# A minibinder against a Natronosalvus DUF7344 protein

The starting design is a 65-residue, three-helix minibinder that sits against a mostly helical surface of a DUF7344 domain-containing protein from Natronosalvus. All structures and outcomes here are model predictions, not experimental results.

Target sequence: MSSEPNPPDKVLLAIASEQRRIILRTLEFADEEAMEMDALADRVAEALRNTDRADSEHRKRVRTALHHVHLPKLEACGMVVRDPETNRIRNATGDLGQELLTVLESYETQV

Starting binder: MKKFDFSSLKLSPSARRTLRYYAETSLKNQEKYKEIDDEDDDDDDKEFYKSLKDGLIKFLKELKN

Modelled complex:
Amino acid sequence: MSSEPNPPDKVLLAIASEQRRIILRTLEFADEEAMEMDALADRVAEALRNTDRADSEHRKRVRTALHHVHLPKLEACGMVVRDPETNRIRNATGDLGQELLTVLESYETQV
Amino acid sequence: MKKFDFSSLKLSPSARRTLRYYAETSLKNQEKYKEIDDEDDDDDDKEFYKSLKDGLIKFLKELKN
């Protein structure tokens, strides 16, 4: 998987979700090479509410969706890699996918 | 509902090549990936995907001119 680019159609399907776009951007710009799952979920929850303070129910819902829905989808298409021993998540989107996310972000934030 | 008009953005040459790549490859494979297995994705996410694909196709057509 690491020796070839992610299939473009799978990339488009994966980034259709706002939460998955936030997950990938969070992993790309994190200070660490791999993020602990709970830390990733907290950062995603904050991004969805556009605040650094989110209530516990919101964080719980984001954690549940991330664990059961979003990370499995991203892992299945090769855009993230989960370390089975540490349960940490690494970005594996690749340069082309990251540039696409950057273009979409500039479009999403234009007034 | 958002509609993508990539031709109206000021894109770097690298970004234009990347969009062309995704547009050309997505168009080649569109019937293969036509069925979306995303019962877990909400309606806004499904609409985003459709709008993104439509925008890429439009962008590609405008490049040929």

The binder's N-terminal loop lies along target V103, L104 and Y107, while helix 1 rests T18 and Y22 against target L96 and L100. Helix 2 meets target D9, and the acidic loop after it reaches target R20. Helix 3 spreads F48, Y49 and L52 over target L12, L13, A16 and L104.

Each trial alters the baseline, the best design so far. Residues belong to the binder unless marked as the target's.

## The N-terminal loop and helix 1

What is the predicted effect on binding of L9K with I36Q? None. Both loop positions keep their partners, with K9 against target Y107 and Q36 against target L13, although L11 leaves target V103. The methylene groups of lysine and glutamine may stand in for the hydrocarbon they replace. The starting design remains the baseline.

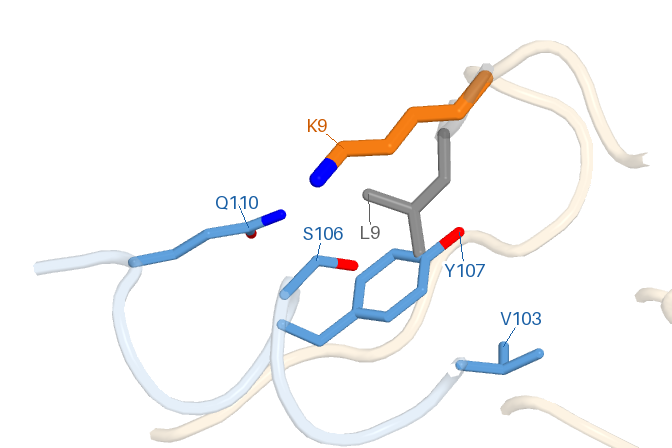
L9K, with the old side chain in gray, the new one in orange, and target V103, S106, Y107 and Q110 in blue. Throughout, dashed lines are the polar contacts of just the one model drawn; only those that persist from model to model count as bonds in the text.

After Y21K and S26A in helix 1, does predicted binding go down? No, it stays level. Y21 rests on target P8 and L96, whereas lysine only grazes the latter. A26 gives up serine's faint contact with target L12, and T25 picks up target D9. The ring at 21 appears dispensable in this pairing, but neither substitution is kept.

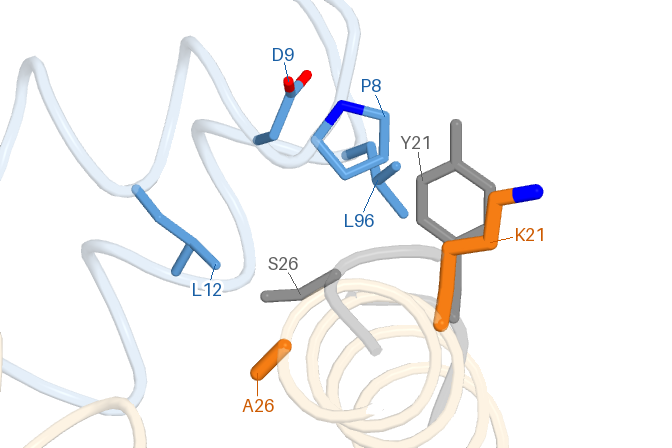
Y21K and S26A beside target P8, D9, L12 and L96.

Would K2I with L9K make a stronger or a weaker candidate? Stronger, the prediction suggests. In the N-terminal loop, I2 settles against target E108, which K2 hardly reaches, and F48 gains the same partner. Position 9 loses target Y107, while F6 and L11 leave target V103. Better packing along the glutamate's carbon chain may outweigh these losses, though neither substitution is tested alone. Both enter the baseline.

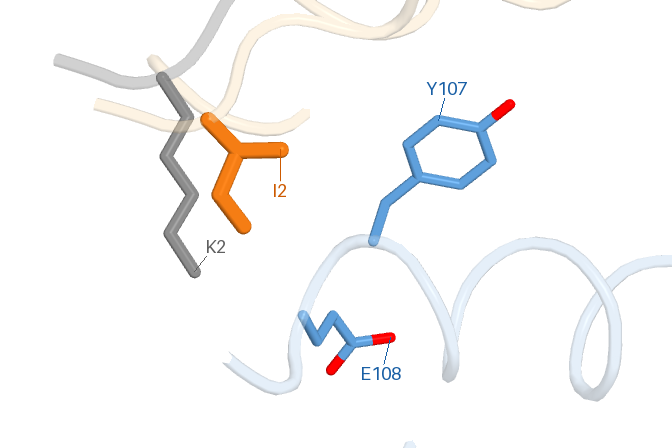
K2I beside target Y107 and E108.

Gain, loss or no change from F4V with F6Y? A large predicted loss. The F4 ring lies on target L104 and Y107, but the shorter valine finds no lasting contact. Y6 keeps those two partners and adds target V103, while F48 loses target L104 and E108. Shrinking position 4 plausibly loosens a hydrophobic cluster shared by the loop and helix 3, although the new hydroxyl at 6 could also contribute. The pair is dropped.

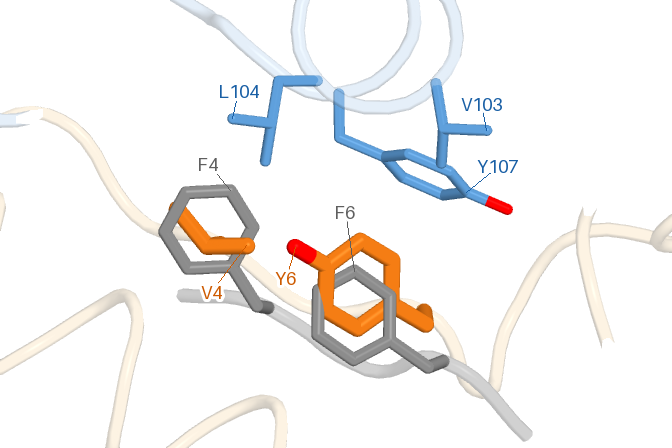
F4V and F6Y with target V103, L104 and Y107.

## Helices 1 and 3

Is the variant with L19F and Y49N expected to bind more tightly or more loosely than the baseline? More loosely. In helix 3, Y49 spans target L12, L13 and A16, whereas the small, polar asparagine reaches only the alanine. In helix 1, F19 adds target L100, but T18 stops packing against target E99 and L100. L11 regains target V103. Uncovered leucines or a crowded helix 1 could explain the decline, and the baseline stands.

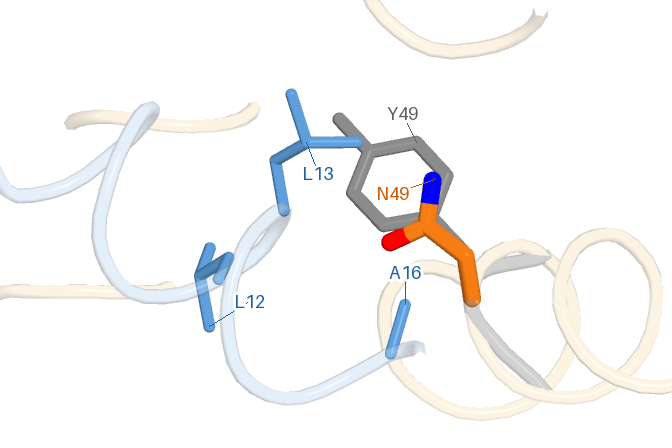
Y49N with target L12, L13 and A16.

What happens to binding with T25A and K53L? It is predicted to go up. A25 in helix 1 keeps threonine's contact with target P8. L53 in helix 3 brushes target L12, where lysine has no stable contact, and K9 gains a hydrogen bond to target S106. These modest changes explain little, though alanine generally suits a helix better than threonine does. Both substitutions are carried forward.

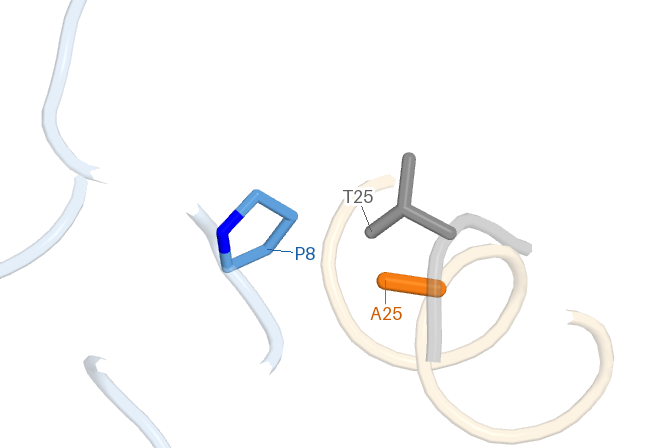
T25A beside target P8.

In brief, what is the predicted effect of I2V with F48I? A steep decline. V2 still meets target E108, but I48 keeps only target A16, losing the ring's reach to target R21 and E108. Hydrogen bonds from D5, K9 and Y22 to the target also disappear. A branched isoleucine probably cannot fill the space that a flat ring occupies, though the substitutions are not separated. Neither is kept.

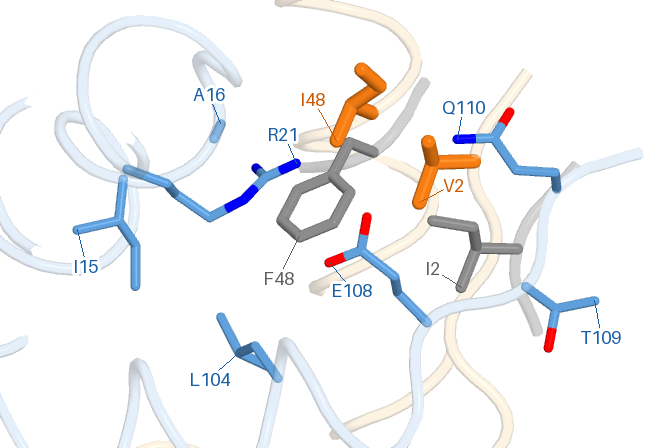
F48I and I2V among target residues including A16, R21, L104 and E108.

## Around target D9, L12 and L13

Does predicted binding fall after S12H and I36V? No, it holds steady. These loop positions are marginal in the baseline, with S12 skimming target E99 and I36 skimming target L13. Neither replacement holds a contact, so there was presumably little to lose. The baseline is unchanged.

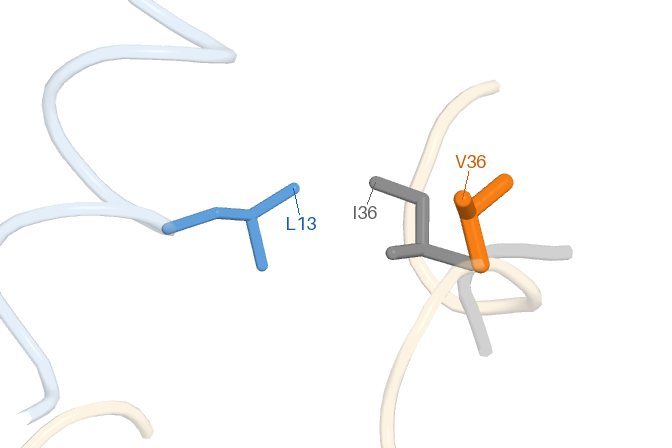
I36V near target L13.

Would D5Q with I36F be a stronger or a weaker candidate? Neither, as it is modelled as about equivalent. Position 5 hydrogen-bonds to target Y107 through its backbone, which glutamine also supplies. The larger F36 rests more fully on target L13, while K9 loses target S106 and Y107. These changes may offset each other, and the pair is left behind.

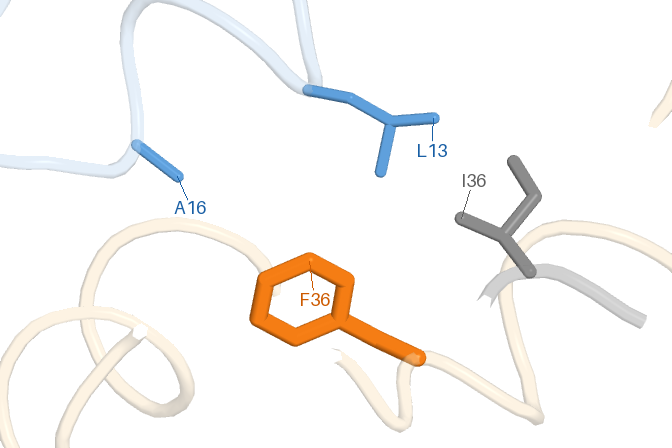
I36F with target L13 and A16, the old binder laid onto the new pose.

Gain, loss or no change from L53M with L56F? No change in predicted binding. In helix 3, M53 only brushes target L12, as leucine does. F56 keeps its position's contact with that same target leucine, but L52 loses its own. The added bulk seems merely to redistribute the packing, so the baseline stays.

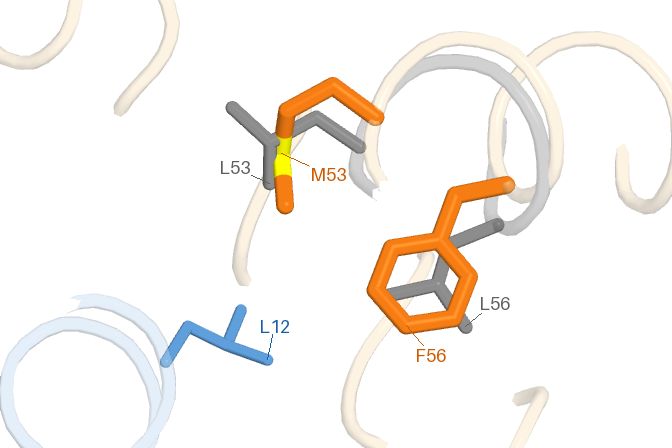
L53M and L56F around target L12.

Do S26I and I36Q make the modelled binding tighter or looser? Tighter than in the baseline. In helix 1, I26 turns a glancing contact with target L12 into hydrophobic packing. Q36 lies against target L13 and hydrogen-bonds to the backbone of target D9. Helix 2 engages that aspartate too, through a K32 salt bridge and a hydrogen bond from Y33 to its backbone.

I36Q brings no gain in its earlier pairing with L9K, so the benefit may depend on I26 or on the combination. Both substitutions join the baseline.

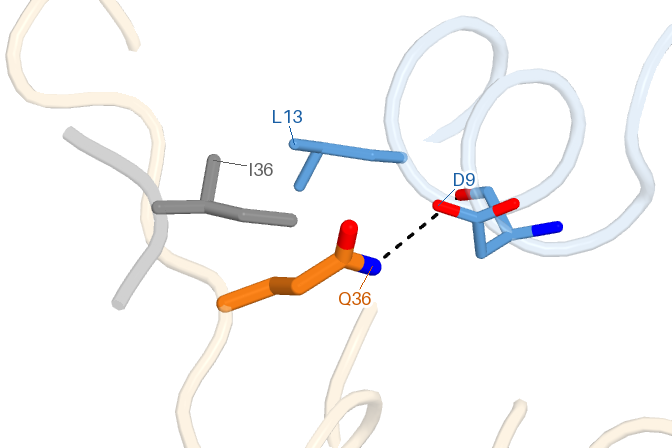
I36Q with target D9 and L13.

## Helix 2, the acidic loop and helix 3

What happens to binding with D45H and Y49V? It is predicted to drop sharply. In the baseline, D45 sits against target A16 and S17 and hydrogen-bonds to the backbone of target E18, while Y49 covers target L12, L13 and A16. The variant cannot be placed reliably, so its contacts are unknown. Removing both a carboxylate suited to backbone bonding and a broad ring may unseat helix 3. The pair is discarded.

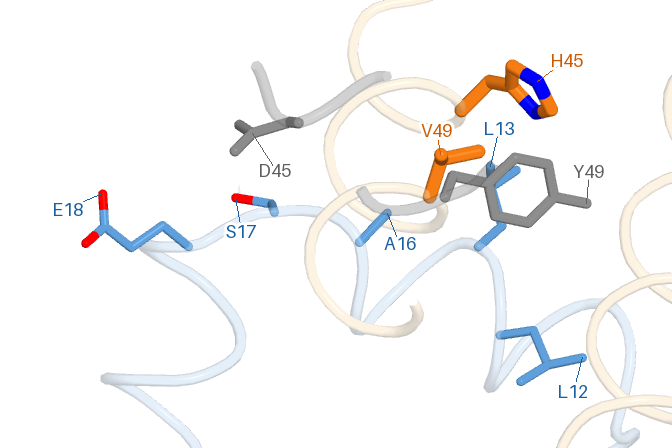
D45H and Y49V with target L12, L13, A16, S17 and E18, the variant laid onto the earlier design's pose.

In short, what is the predicted consequence of Y33F with E62D? A large decline. F33 in helix 2 still packs against target D9 and L12 and adds target P8, but the hydrogen bond to the target D9 backbone is gone. Q36 loses its bond there too, and I2 leaves target E108. Position 62 has no stable target contact in either form. The missing hydroxyl is a plausible cause, although aspartate could also weaken helix 3. The baseline stands.

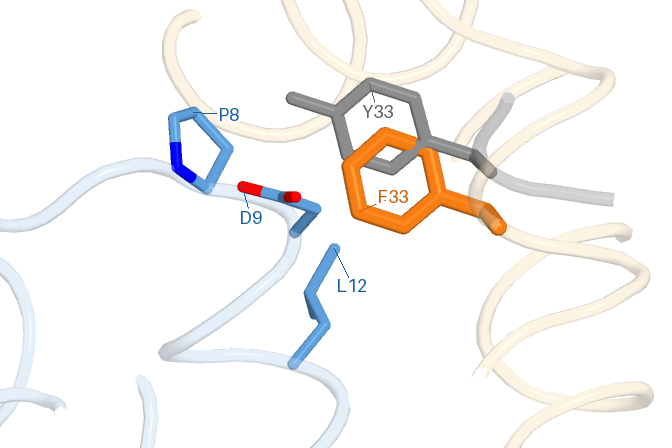
Y33F with target P8, D9 and L12.

After D45F and F48L, does predicted binding go down? Yes, it does. F45 lies on target L13, A16 and S17 but lacks the bond to the target E18 backbone. L48 only grazes target A16, giving up target R21, L104 and E108. D42 gains a hydrogen bond to target S17, yet Q36 loses its bond to target D9 and D38 its salt bridge to target R20. The new contacts apparently cannot cover the losses, and neither substitution is kept.

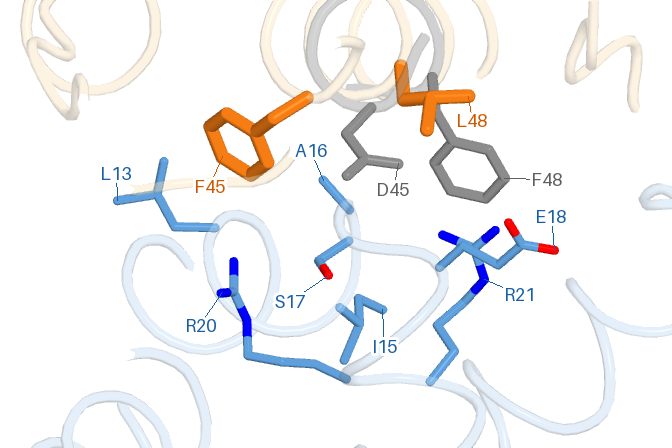
D45F and F48L among target residues including L13, A16, S17, E18 and R21.

Would D5K with D38N give a stronger or a weaker candidate? Neither, according to the prediction. K5 preserves the backbone bond to target Y107, though K9 loses target S106 and Y107. In the acidic loop, neutral N38 still lies against target L13 and K73 but gives up the salt bridges to target R20 and K73. Neighbouring aspartates may make that charge redundant. The baseline is retained.

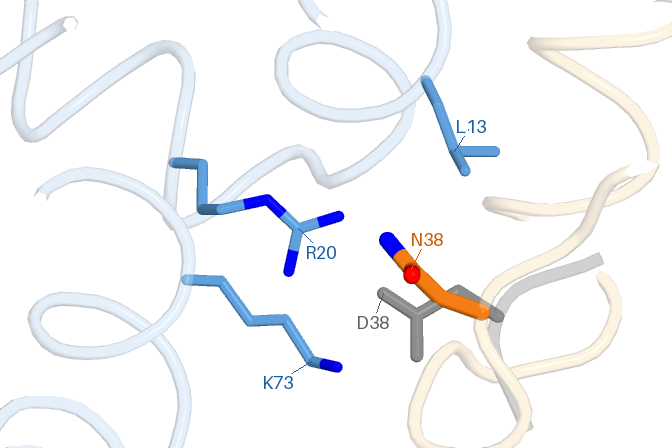
D38N with target L13, R20 and K73.

Gain, loss or no change from D41A with F48L? A predicted loss. Alanine removes D41's salt bridge to target R20. L48 holds target A16 and R21 this time, but again misses target L104 and E108. Q36 adds packing against target D9, and K9 loses its bond to target S106. Either the missing charge or the missing ring could be responsible, and the pair is dropped.

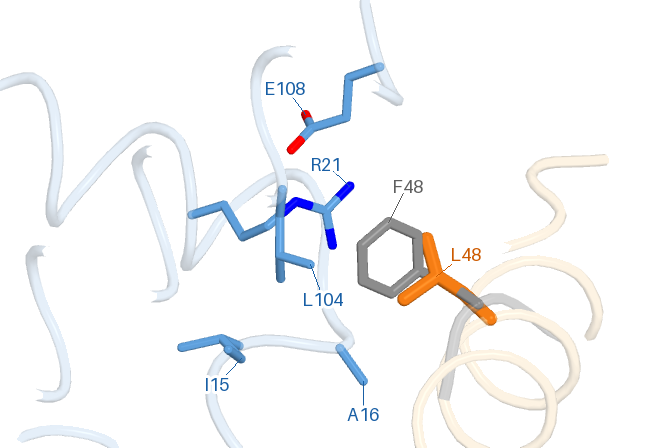
F48L with target I15, A16, R21, L104 and E108.

## The whole interface

The best design carries K2I, L9K, T25A, S26I, I36Q and K53L. It is predicted to bind far better than the starting design, and its interface is modelled with confidence.

Final binder: MIKFDFSSKKLSPSARRTLRYYAEAILKNQEKYKEQDDEDDDDDDKEFYKSLLDGLIKFLKELKN

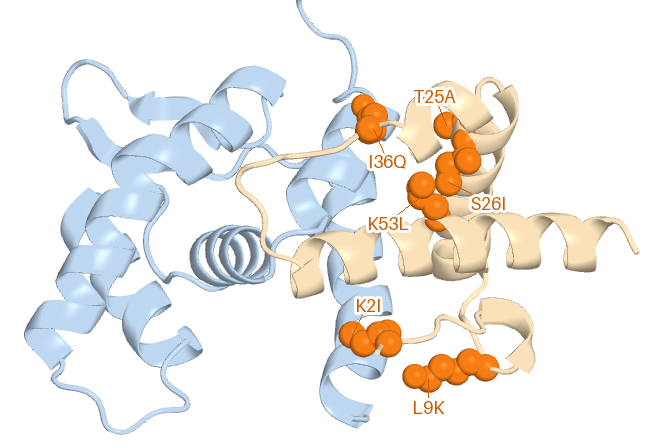
The final complex, with the target in pale blue, the binder in pale orange and the side chains that differ from the start as orange spheres.

The predictions favor broad aromatic side chains over this target's hydrophobic surface: F4 on target L104 and Y107, F48 reaching from target A16 to target E108, and Y49 across target L12, L13 and A16. Y22 also packs widely, but is never varied. Around this core, the improved designs place isoleucines at 2 and 26, a small alanine at 25 and leucine at 53.

They also favor polar groups that can bond to the target's backbone, with Y33 and Q36 at target D9 and D45 at target E18. An acidic loop complements target R20 and K73, although the charge at 38 appears optional. Position 5, which bonds through its own backbone, accepts varied side chains.

The changes to avoid are shrinking the rings at 4, 48 or 49, removing the Y33 hydroxyl, and replacing D45 with a bulky ring. Every variant that does one of these is predicted to bind worse, although each also carries a second substitution, so the individual causes remain inferences.